Residue Replacements in a Minibinder Against Enoyl-CoA Hydratase

The target is enoyl-CoA hydratase from Gammaproteobacteria.

Target sequence: MICEIQGPVLAGALLMVTNSTHAIAVEEATFSAPEIKRGIWPFMVMAGLFRVMPKRQGLDFIMRGNKISSHDAERFGLVNKVVHKEKLSEEVNKIAAELSKLAPGEK

Starting binder sequence: MSPEELFDKMFKYFRRLLEKAKKEKGEDTVKLSEYITVYFTKDGIPVLRITAESDDDYEDQFRVMQNILKNIKEN

This is the structural model for those sequences.
């Protein structure tokens, strides 16, 4: 599964992003997990975050509820690549074509 | 549940949703919410599209997460 990110990724969408094989974002995209501000501890999201980014960055991100840029998300490993919005579909389709060459049970 | 199990269950859930939509409605796309859509590429790969425009869309994305987790637990 590939995440095609055209805008803000919050809370529940983070679960999907961290549990995908690939995440491609536009430059304007932002990422936050503001559950702590709502009194909710995001255990399921935390598990995924620590698989894709360093634990210190993931804990800071969750505990502060900070919004991070697509640039920082790429640096931290939350997304594979940041592209211009005009290139987003092209990059997603390129990855999808590569994945389709795998055995059907592995997609 | 292990990370591999969660990944596998989410993938199977989205694939099942897309296959049902194709079979019942002839559609390659399923809207999970106003700002979250899943679709098959021409190569049959599930893609989750996030189109939110502002941070005010938190509740929409939170609700989608709750629904996914509920359906994964039930299956």
């Amino acid at each position: 599964m590939i995440c095609e990110i055209q805008g803000p990724v919050l809370a529940g969408a983070l679960l999907m992003v961290t549990n995908s094989t690939h995440a491609i974002a536009v430059e304007e995209a932002t990422f936050s997990a503001p559950e702590i501000k709502r009194g909710i501890w995001p255990f399921m999201v935390m598990a995924g975050l620590f698989r894709v980014m360093p634990k210190r960055q993931g804990l800071d991100f969750i505990m502060r509820g900070n919004k991070i840029s697509s640039h920082d998300a790429e640096r931290f490993g939350l997304v594979n690549k940041v592209v211009h919005k005009e290139k987003l579909s092209e990059e997603v389709n390129k990855i999808a074509a590569e994945l389709s060459k795998l055995a059907p049970g592995e997609k | 549940m292990s990370p591999e199990e969660l990944f596998d269950k989410m993938f199977k859930y989205f694939r099942r949703l897309l296959e049902k939509a194709k079979k019942e409605k002839g559609e390659d796309t399923v809207k999970l919410s106003e700002y979250i859509t899943v679709y098959f590429t021409k190569d049959g790969i599930p893609v989750l599209r996030i189109t939110a425009e502002s941070d005010d869309d938190y509740e929409d994305q939170f609700r989608v997460m709750q629904n996914i987790l509920k359906n994964i637990k039930e299956n």

Every structure and every effect described here was computed, by comparing modelled complexes of binder and target, and none was measured in a laboratory.

Trial 1 combined F11Y, E59F and Q61E. In this binder, the three replacements together were predicted not to alter binding, so the parent stayed as it was. In the parent, F11 on helix 1 packed against the target's K107, and on helix 2 E59 formed a salt bridge with the target's R38, while the side chain of Q61 hydrogen-bonded to the backbone of the target's P8 and L10. Y11 and F59 made only glancing contact, and E61 kept the link to L10 but not the one to P8. The binder's own E4 gained a salt bridge with the target's R51. An uncharged F cannot pair with R38, so the steady prediction may mean that this salt bridge counted for little.

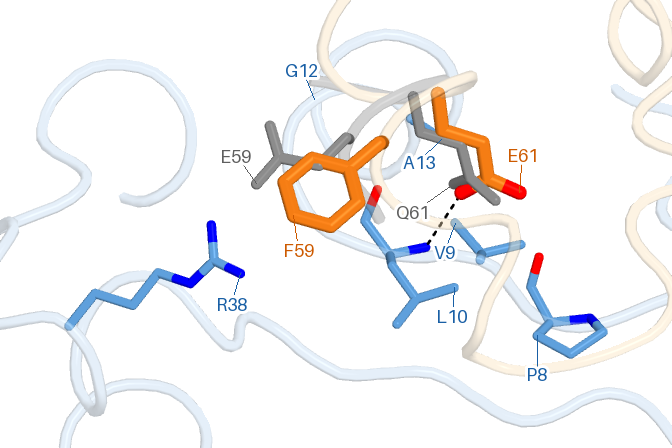
Close-up of Q61E and E59F, with the old side chains in gray, the new ones in orange and the target's residues, including P8, L10, A13 and R38, in blue. In every panel, a dashed line is a polar contact in that particular model; some don't hold up in repeat predictions, and the text doesn't count them.

Trial 2 paired I50A, on strand 3, with L69E, on helix 2. In the event of both replacements, affinity for the target would probably stay put, and the parent was kept. I50 had packed on the target's V9 while its backbone hydrogen-bonded to the backbone of the target's E4 and Q6. A50 lost the packing but kept both backbone links. E69 still packed on the target's M44 but no longer on L15. Small packing contacts came and went elsewhere. The backbone links do not depend on the side chain, which may be why trimming I50 was tolerated.

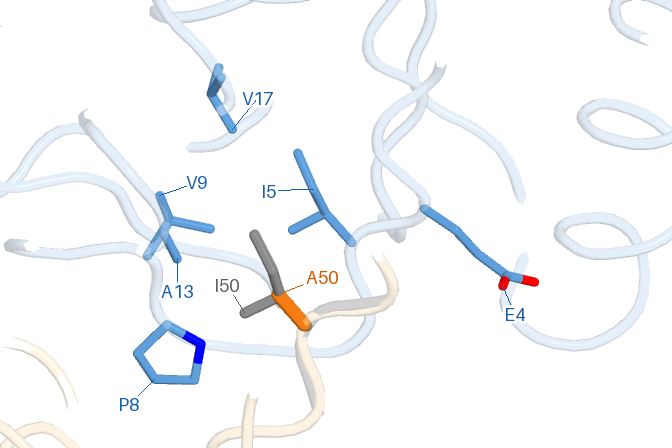
Close-up of I50A beside the target's E4, V9 and A13.

Trial 3 brought together D43V, R49K and E59Q. For this triple variant, the interface with the target was predicted to bind no differently, and the parent was retained. D43, in a loop, had packed on the target's A97 and S100; V43 packed on A96 and S100 instead. On strand 3, R49 had formed a salt bridge with the target's E4 and packed on E4 and Q6, whereas K49 only packed on E4. Q59 merely grazed R38, without the salt bridge E59 had made. K49 still placed a positive charge near the target's acidic E4, which may have softened the loss.

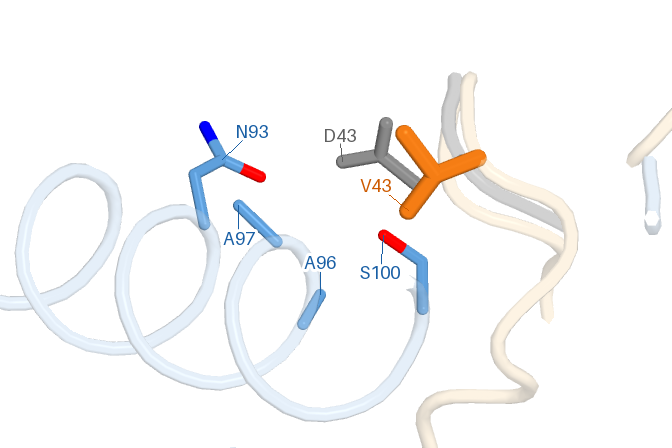
Close-up of D43V near the target's A96, A97 and S100.

Trial 4 joined two neighbors on strand 3, I45S and P46I. Tried together, they left binding to the target steady, per model, and the parent did not change. I45 had packed on the target's I2, A96, L99 and S100, and S45 kept only A96. I46 preserved the backbone hydrogen bond that P46 had made with I2. Elsewhere, the binder's E4 gained a salt bridge with the target's R51, and D43 gained packing on A96. A small polar S covers less of a greasy surface than I does, so some cost might be expected; the gains elsewhere may have offset it.

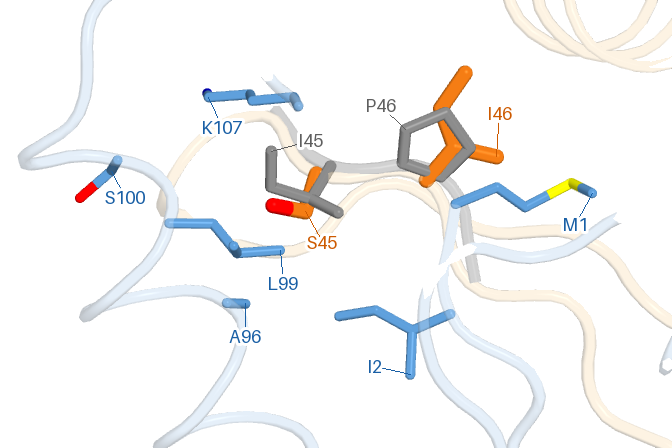
Close-up of I45S and P46I facing the target's I2, A96, L99 and S100.

Trial 5 introduced F7Q and F11L, both on helix 1. Status of the pair: predicted affinity improved over the parent, and both replacements were carried forward. F7 had packed on the target's N19, S20 and T21. Q7 gave up S20 and T21 but stayed packed on N19, and its side chain hydrogen-bonded to the N19 backbone. L11 lost the packing F11 had made on K107 and only brushed M1. The polar Q7 could form a hydrogen bond that F cannot, a plausible source of the gain, though the pair was never separated.

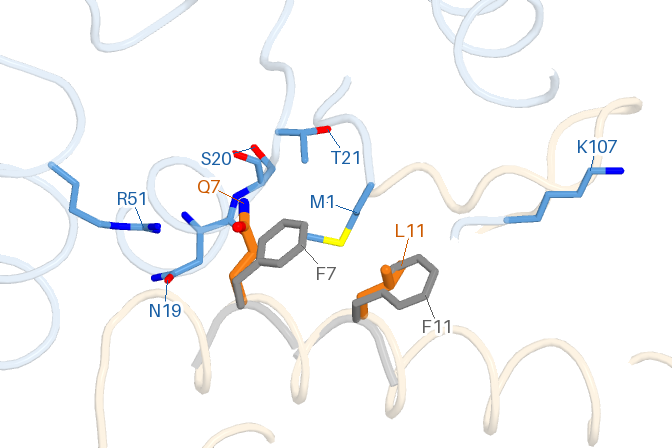
Close-up of F7Q and F11L near the target's M1, N19, S20, T21 and K107.

Trial 6 tested Q7E on helix 1 with L48V on strand 3. In this binder, the pair was predicted not to alter binding, and the parent stood. E7 lost the hydrogen bond to the N19 backbone but kept its packing on N19 and formed a salt bridge with the target's R51. V48 kept the backbone hydrogen bonds that L48 had made with the target's I2 and E4, and still packed on M16, but exchanged C3 for M1. At position 7, the new charge pairing may have made up for the lost hydrogen bond.

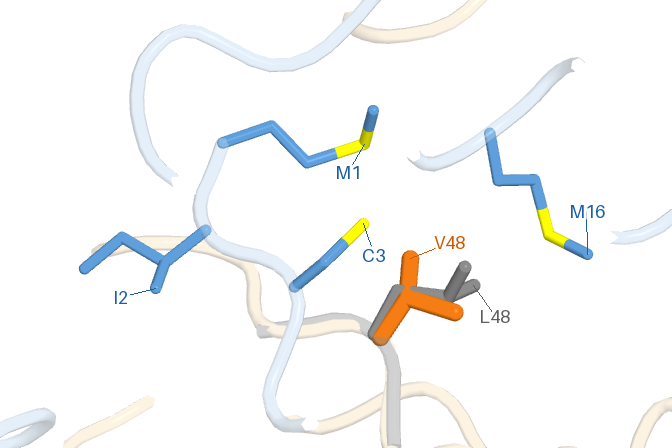
Close-up of L48V against the target's M1, I2, C3 and M16.

Trial 7 made Y58F and E59H, side by side on helix 2. In the event of this double replacement, affinity for the target would probably stay put, so the parent was unchanged. Y58 had packed on the target's L10 and R38 and hydrogen-bonded to R38. F58, lacking the hydroxyl group, lost that hydrogen bond and the contact with L10, but packed on A11, P34, E35 and R38. E59 had only grazed R38 in this parent, and H59 found no steady partner. The wider packing of F58 may have balanced the lost hydrogen bond.

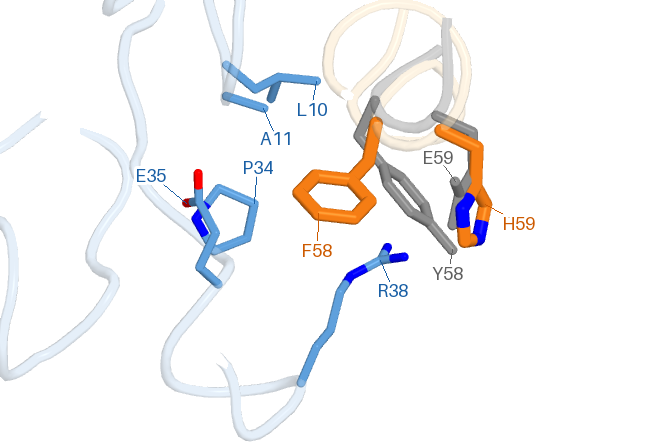
Close-up of Y58F and E59H near the target's L10, A11, P34, E35 and R38.

Trial 8 coupled M10Y, on helix 1, with A52E, in a loop. For this variant, the interface with the target was predicted to bind worse, and the parent was kept. M10 had packed on the target's L15, M16 and N19; Y10 lost L15. A52 had packed on P8, while E52 packed on Q6 and formed a salt bridge with the target's K85. At the same time, the binder's D55 lost its salt bridge with K67, and T51 lost its packing on Q6. One charge pair thus appeared as another vanished, which may be why the new one brought no predicted benefit.

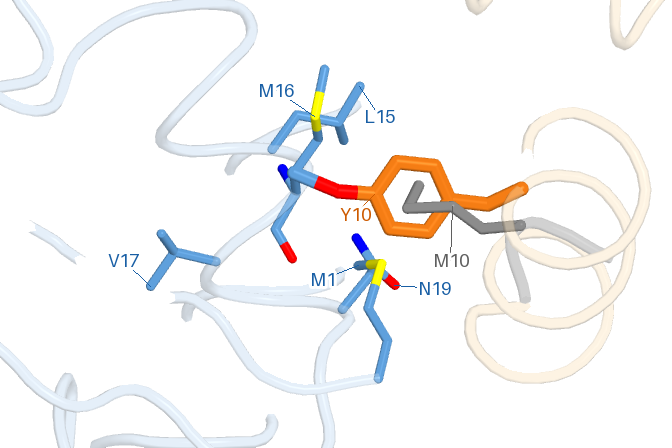
Close-up of M10Y among the target's L15, M16 and N19.

Trial 9 put L48W on strand 3 together with E53I in the following loop. Tried as a pair, they made binding to the target drop, per model, and the parent remained. W48 kept everything L48 had: the backbone hydrogen bonds with the target's I2 and E4, and the packing on C3 and M16. Position 53 only skimmed P8 before and after. These contacts do not explain the decline. W is much bulkier than L, so crowding is a possible cause, but the loop replacement cannot be excluded.

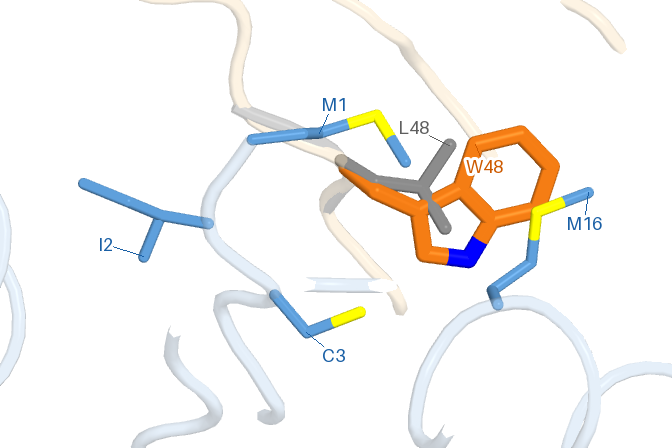
Close-up of L48W against the target's I2, C3 and M16.

Trial 10 combined R49N, on strand 3, with E59D, on helix 2. Status of the pair: predicted affinity was retained from the parent, which carried on unchanged. R49 had formed a salt bridge with the target's E4 and packed on E4 and Q6. N49, which has no charge, lost the salt bridge but still packed on E4 and hydrogen-bonded to Q6. D59 formed a salt bridge with R38, which E59 had only grazed. One charge pair was lost and another gained, so the two effects may have cancelled.

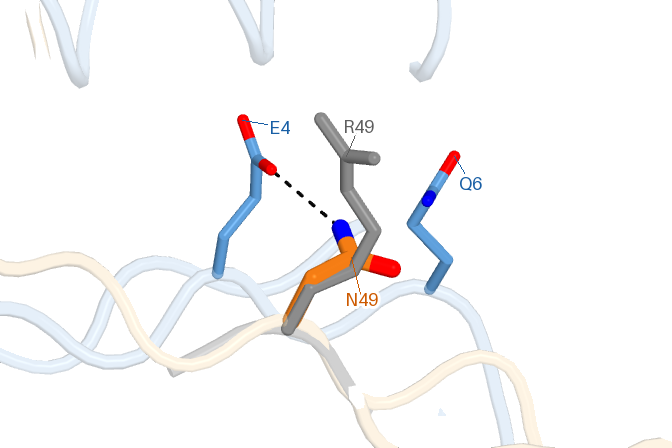
Close-up of R49N with the target's E4 and Q6.

Trial 11 replaced two neighbors on strand 3, P46F and V47I. In this binder, the pair was predicted to reduce binding, and the parent was kept. F46 retained the backbone hydrogen bond with the target's I2 and added packing on M1. I47 packed on I2 and V92, just as V47 had. Losses came elsewhere: L6 left N19, T41 left A96 and D43 left A97. A large aromatic side chain at position 46 may have disturbed its surroundings, although V47I was changed at the same time.

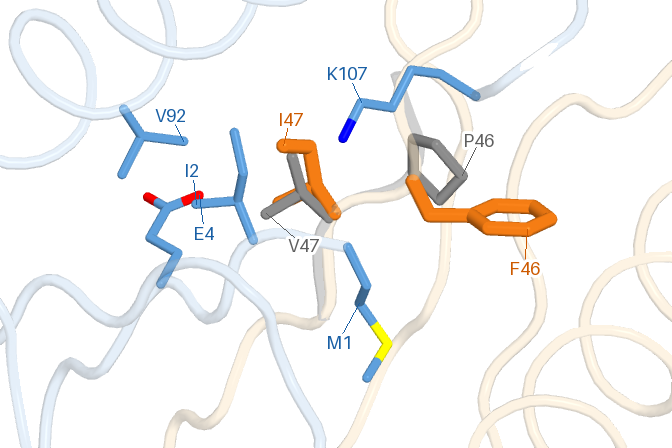
Close-up of V47I and P46F near the target's M1, I2 and V92.

Trial 12 matched P3M, at the start of helix 1, with P46V on strand 3. In the event of both replacements, affinity for the target would probably increase, and both entered the parent. P3 had packed on the target's R51; M3 packed on R51 and A47. V46 kept the backbone hydrogen bond with I2 that P46 had made and added packing on M1. L6 also gained L15, while M10 lost N19. The longer M and the modest, greasy V each covered more of the target, which may explain the gain, but the credit cannot be divided between them.

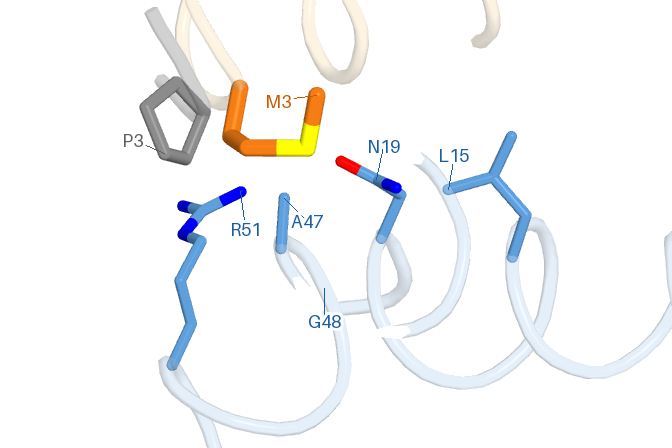
Close-up of P3M against the target's A47 and R51.

Trial 13 tried V47K, on strand 3, and D55E, in a loop. For this variant, the interface with the target was predicted to bind worse, so the parent was retained. V47 had packed on the target's I2 and V92. K47 kept V92, lost I2, and gained both packing and a salt bridge with the target's E4. Y39 and R49 then lost contacts with that same E4. E55 preserved what D55 had done, packing on L10 and pairing with K67. A charged K may fit less well than V beside greasy I2, even with a new salt bridge.

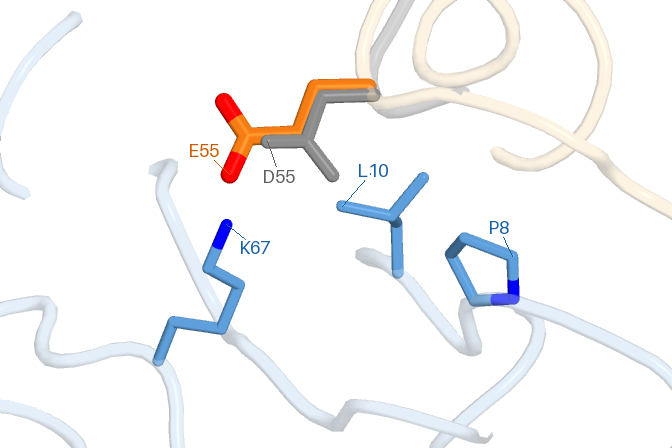
Close-up of D55E with the target's L10 and K67.

Trial 14 joined I50L on strand 3, E53K in a loop and F62N on helix 2. Tried together, they made binding to the target rise, per model, and all three were carried forward. L50 kept the backbone hydrogen bonds with the target's E4 and Q6 but lost the packing I50 had made on V9. Position 53 just touched P8 either way. F62 had no steady contact with the target, whereas the side chain of N62 hydrogen-bonded to the G12 backbone and to E35, and packed on W41. The polar N62 offers the clearest likely reason, but no trial tested it alone.

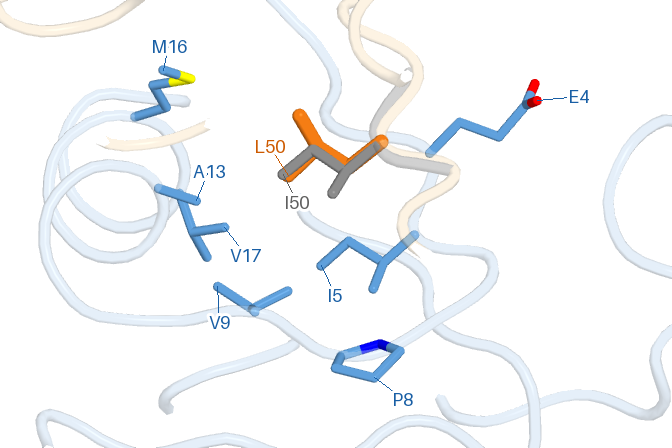
Close-up of I50L near the target's E4, V9 and A13.

Trial 15 combined Q7N and R15F, on helix 1, with Y58H, on helix 2. Status of the trio: predicted affinity diminished versus the parent, which stayed in place. N7 still packed on the target's N19 but lost the hydrogen bond to its backbone. F15 packed on K107, which R15 had only grazed. H58 kept L10 but lost E35, and the binder's E4 lost its salt bridge with R51. N is shorter than Q, so it may not have reached as far, but the three changes cannot be told apart.

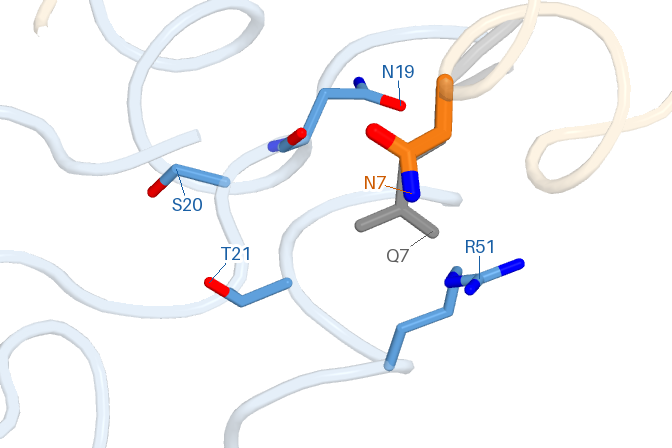
Close-up of Q7N near the target's N19 and R51.

Trial 16 shortened two neighbors on strand 3, V46S and V47A. In this binder, the pair was predicted not to alter binding, and the parent was kept. S46 lost the packing on the target's M1 but held the backbone hydrogen bond with I2. A47 only grazed M1 and I2, where V47 had packed on I2 and V92. The binder's E4 also lost its salt bridge with R51. With so much given up, the contacts do not explain why the prediction held.

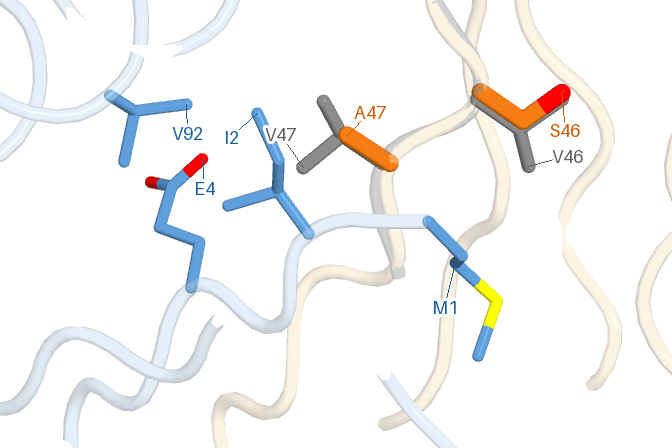
Close-up of V46S and V47A near the target's M1, I2 and V92.

Trial 17 paired M10I, on helix 1, with T51L, in a loop. In the event of both replacements, affinity for the target would probably decrease, and the parent was not changed. M10 had packed on the target's M16 and N19; I10 kept M16, lost N19 and picked up M1. L51 packed on Q6, as T51 had. I36 and V64 both lost M16, while L50 gained V9 and L69 gained L15. The shorter, branched I may reach N19 less easily than the long, flexible M.

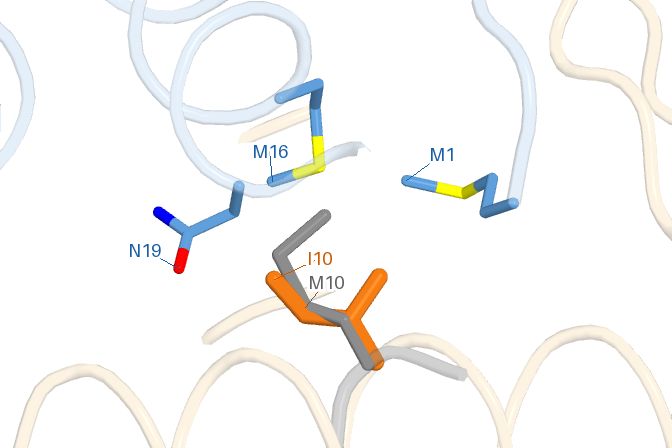
Close-up of M10I near the target's M1, M16 and N19.

The best design was therefore the parent left by trial 14, carrying P3M, F7Q, F11L, P46V, I50L, E53K and F62N. It was predicted to bind far better than the starting binder.

Best binder sequence: MSMEELQDKMLKYFRRLLEKAKKEKGEDTVKLSEYITVYFTKDGIVVLRLTAKSDDDYEDQNRVMQNILKNIKEN

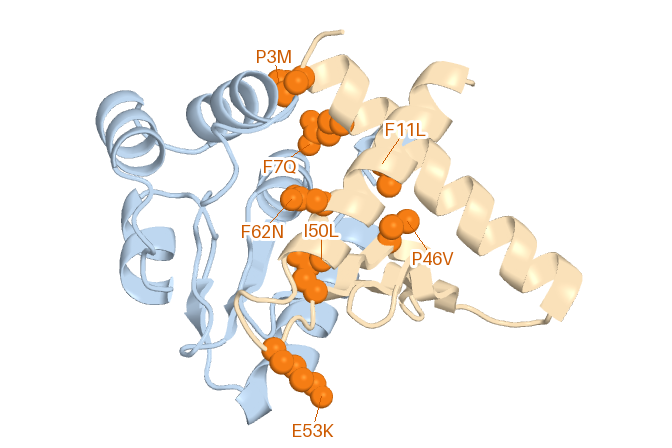
The whole complex of the best design, with the target in pale blue, the binder in pale orange and the side chains that differ from the start as orange spheres.

The predictions favor a binder that meets this target with strand 3 and two helices. Along strand 3, residues 46, 48 and 50 hydrogen-bond through their backbones to the target's I2, E4 and Q6, and these links survived every replacement tried there. Modest, greasy side chains look safest on this strand: V46 came in with a gain and L48V was tolerated, while P46F and L48W each belonged to a pair that fell. At position 47, V is a sensible choice; V47K was in a losing pair, though V47A was tolerated.

On helix 1, M10 is best left alone, since both pairs that changed it were predicted to bind worse. Position 7 favors a polar side chain long enough to reach the target's N19 backbone: Q arrived with a gain, E held level and the shorter N was part of a loss. M3 adds cover over A47 and R51. On helix 2, N62 can hydrogen-bond to G12 and E35, where F62 had no steady contact.

Charge seems to matter less than it first appears. Four different replacements of E59, and two of R49, left the prediction level, and new salt bridges from E52 and K47 came in pairs that lost. What to avoid, then, is bulky aromatic residues on strand 3, and charge added at the expense of existing contacts. Because nearly every lesson comes from replacements made together, each is best treated as a lead to test one change at a time.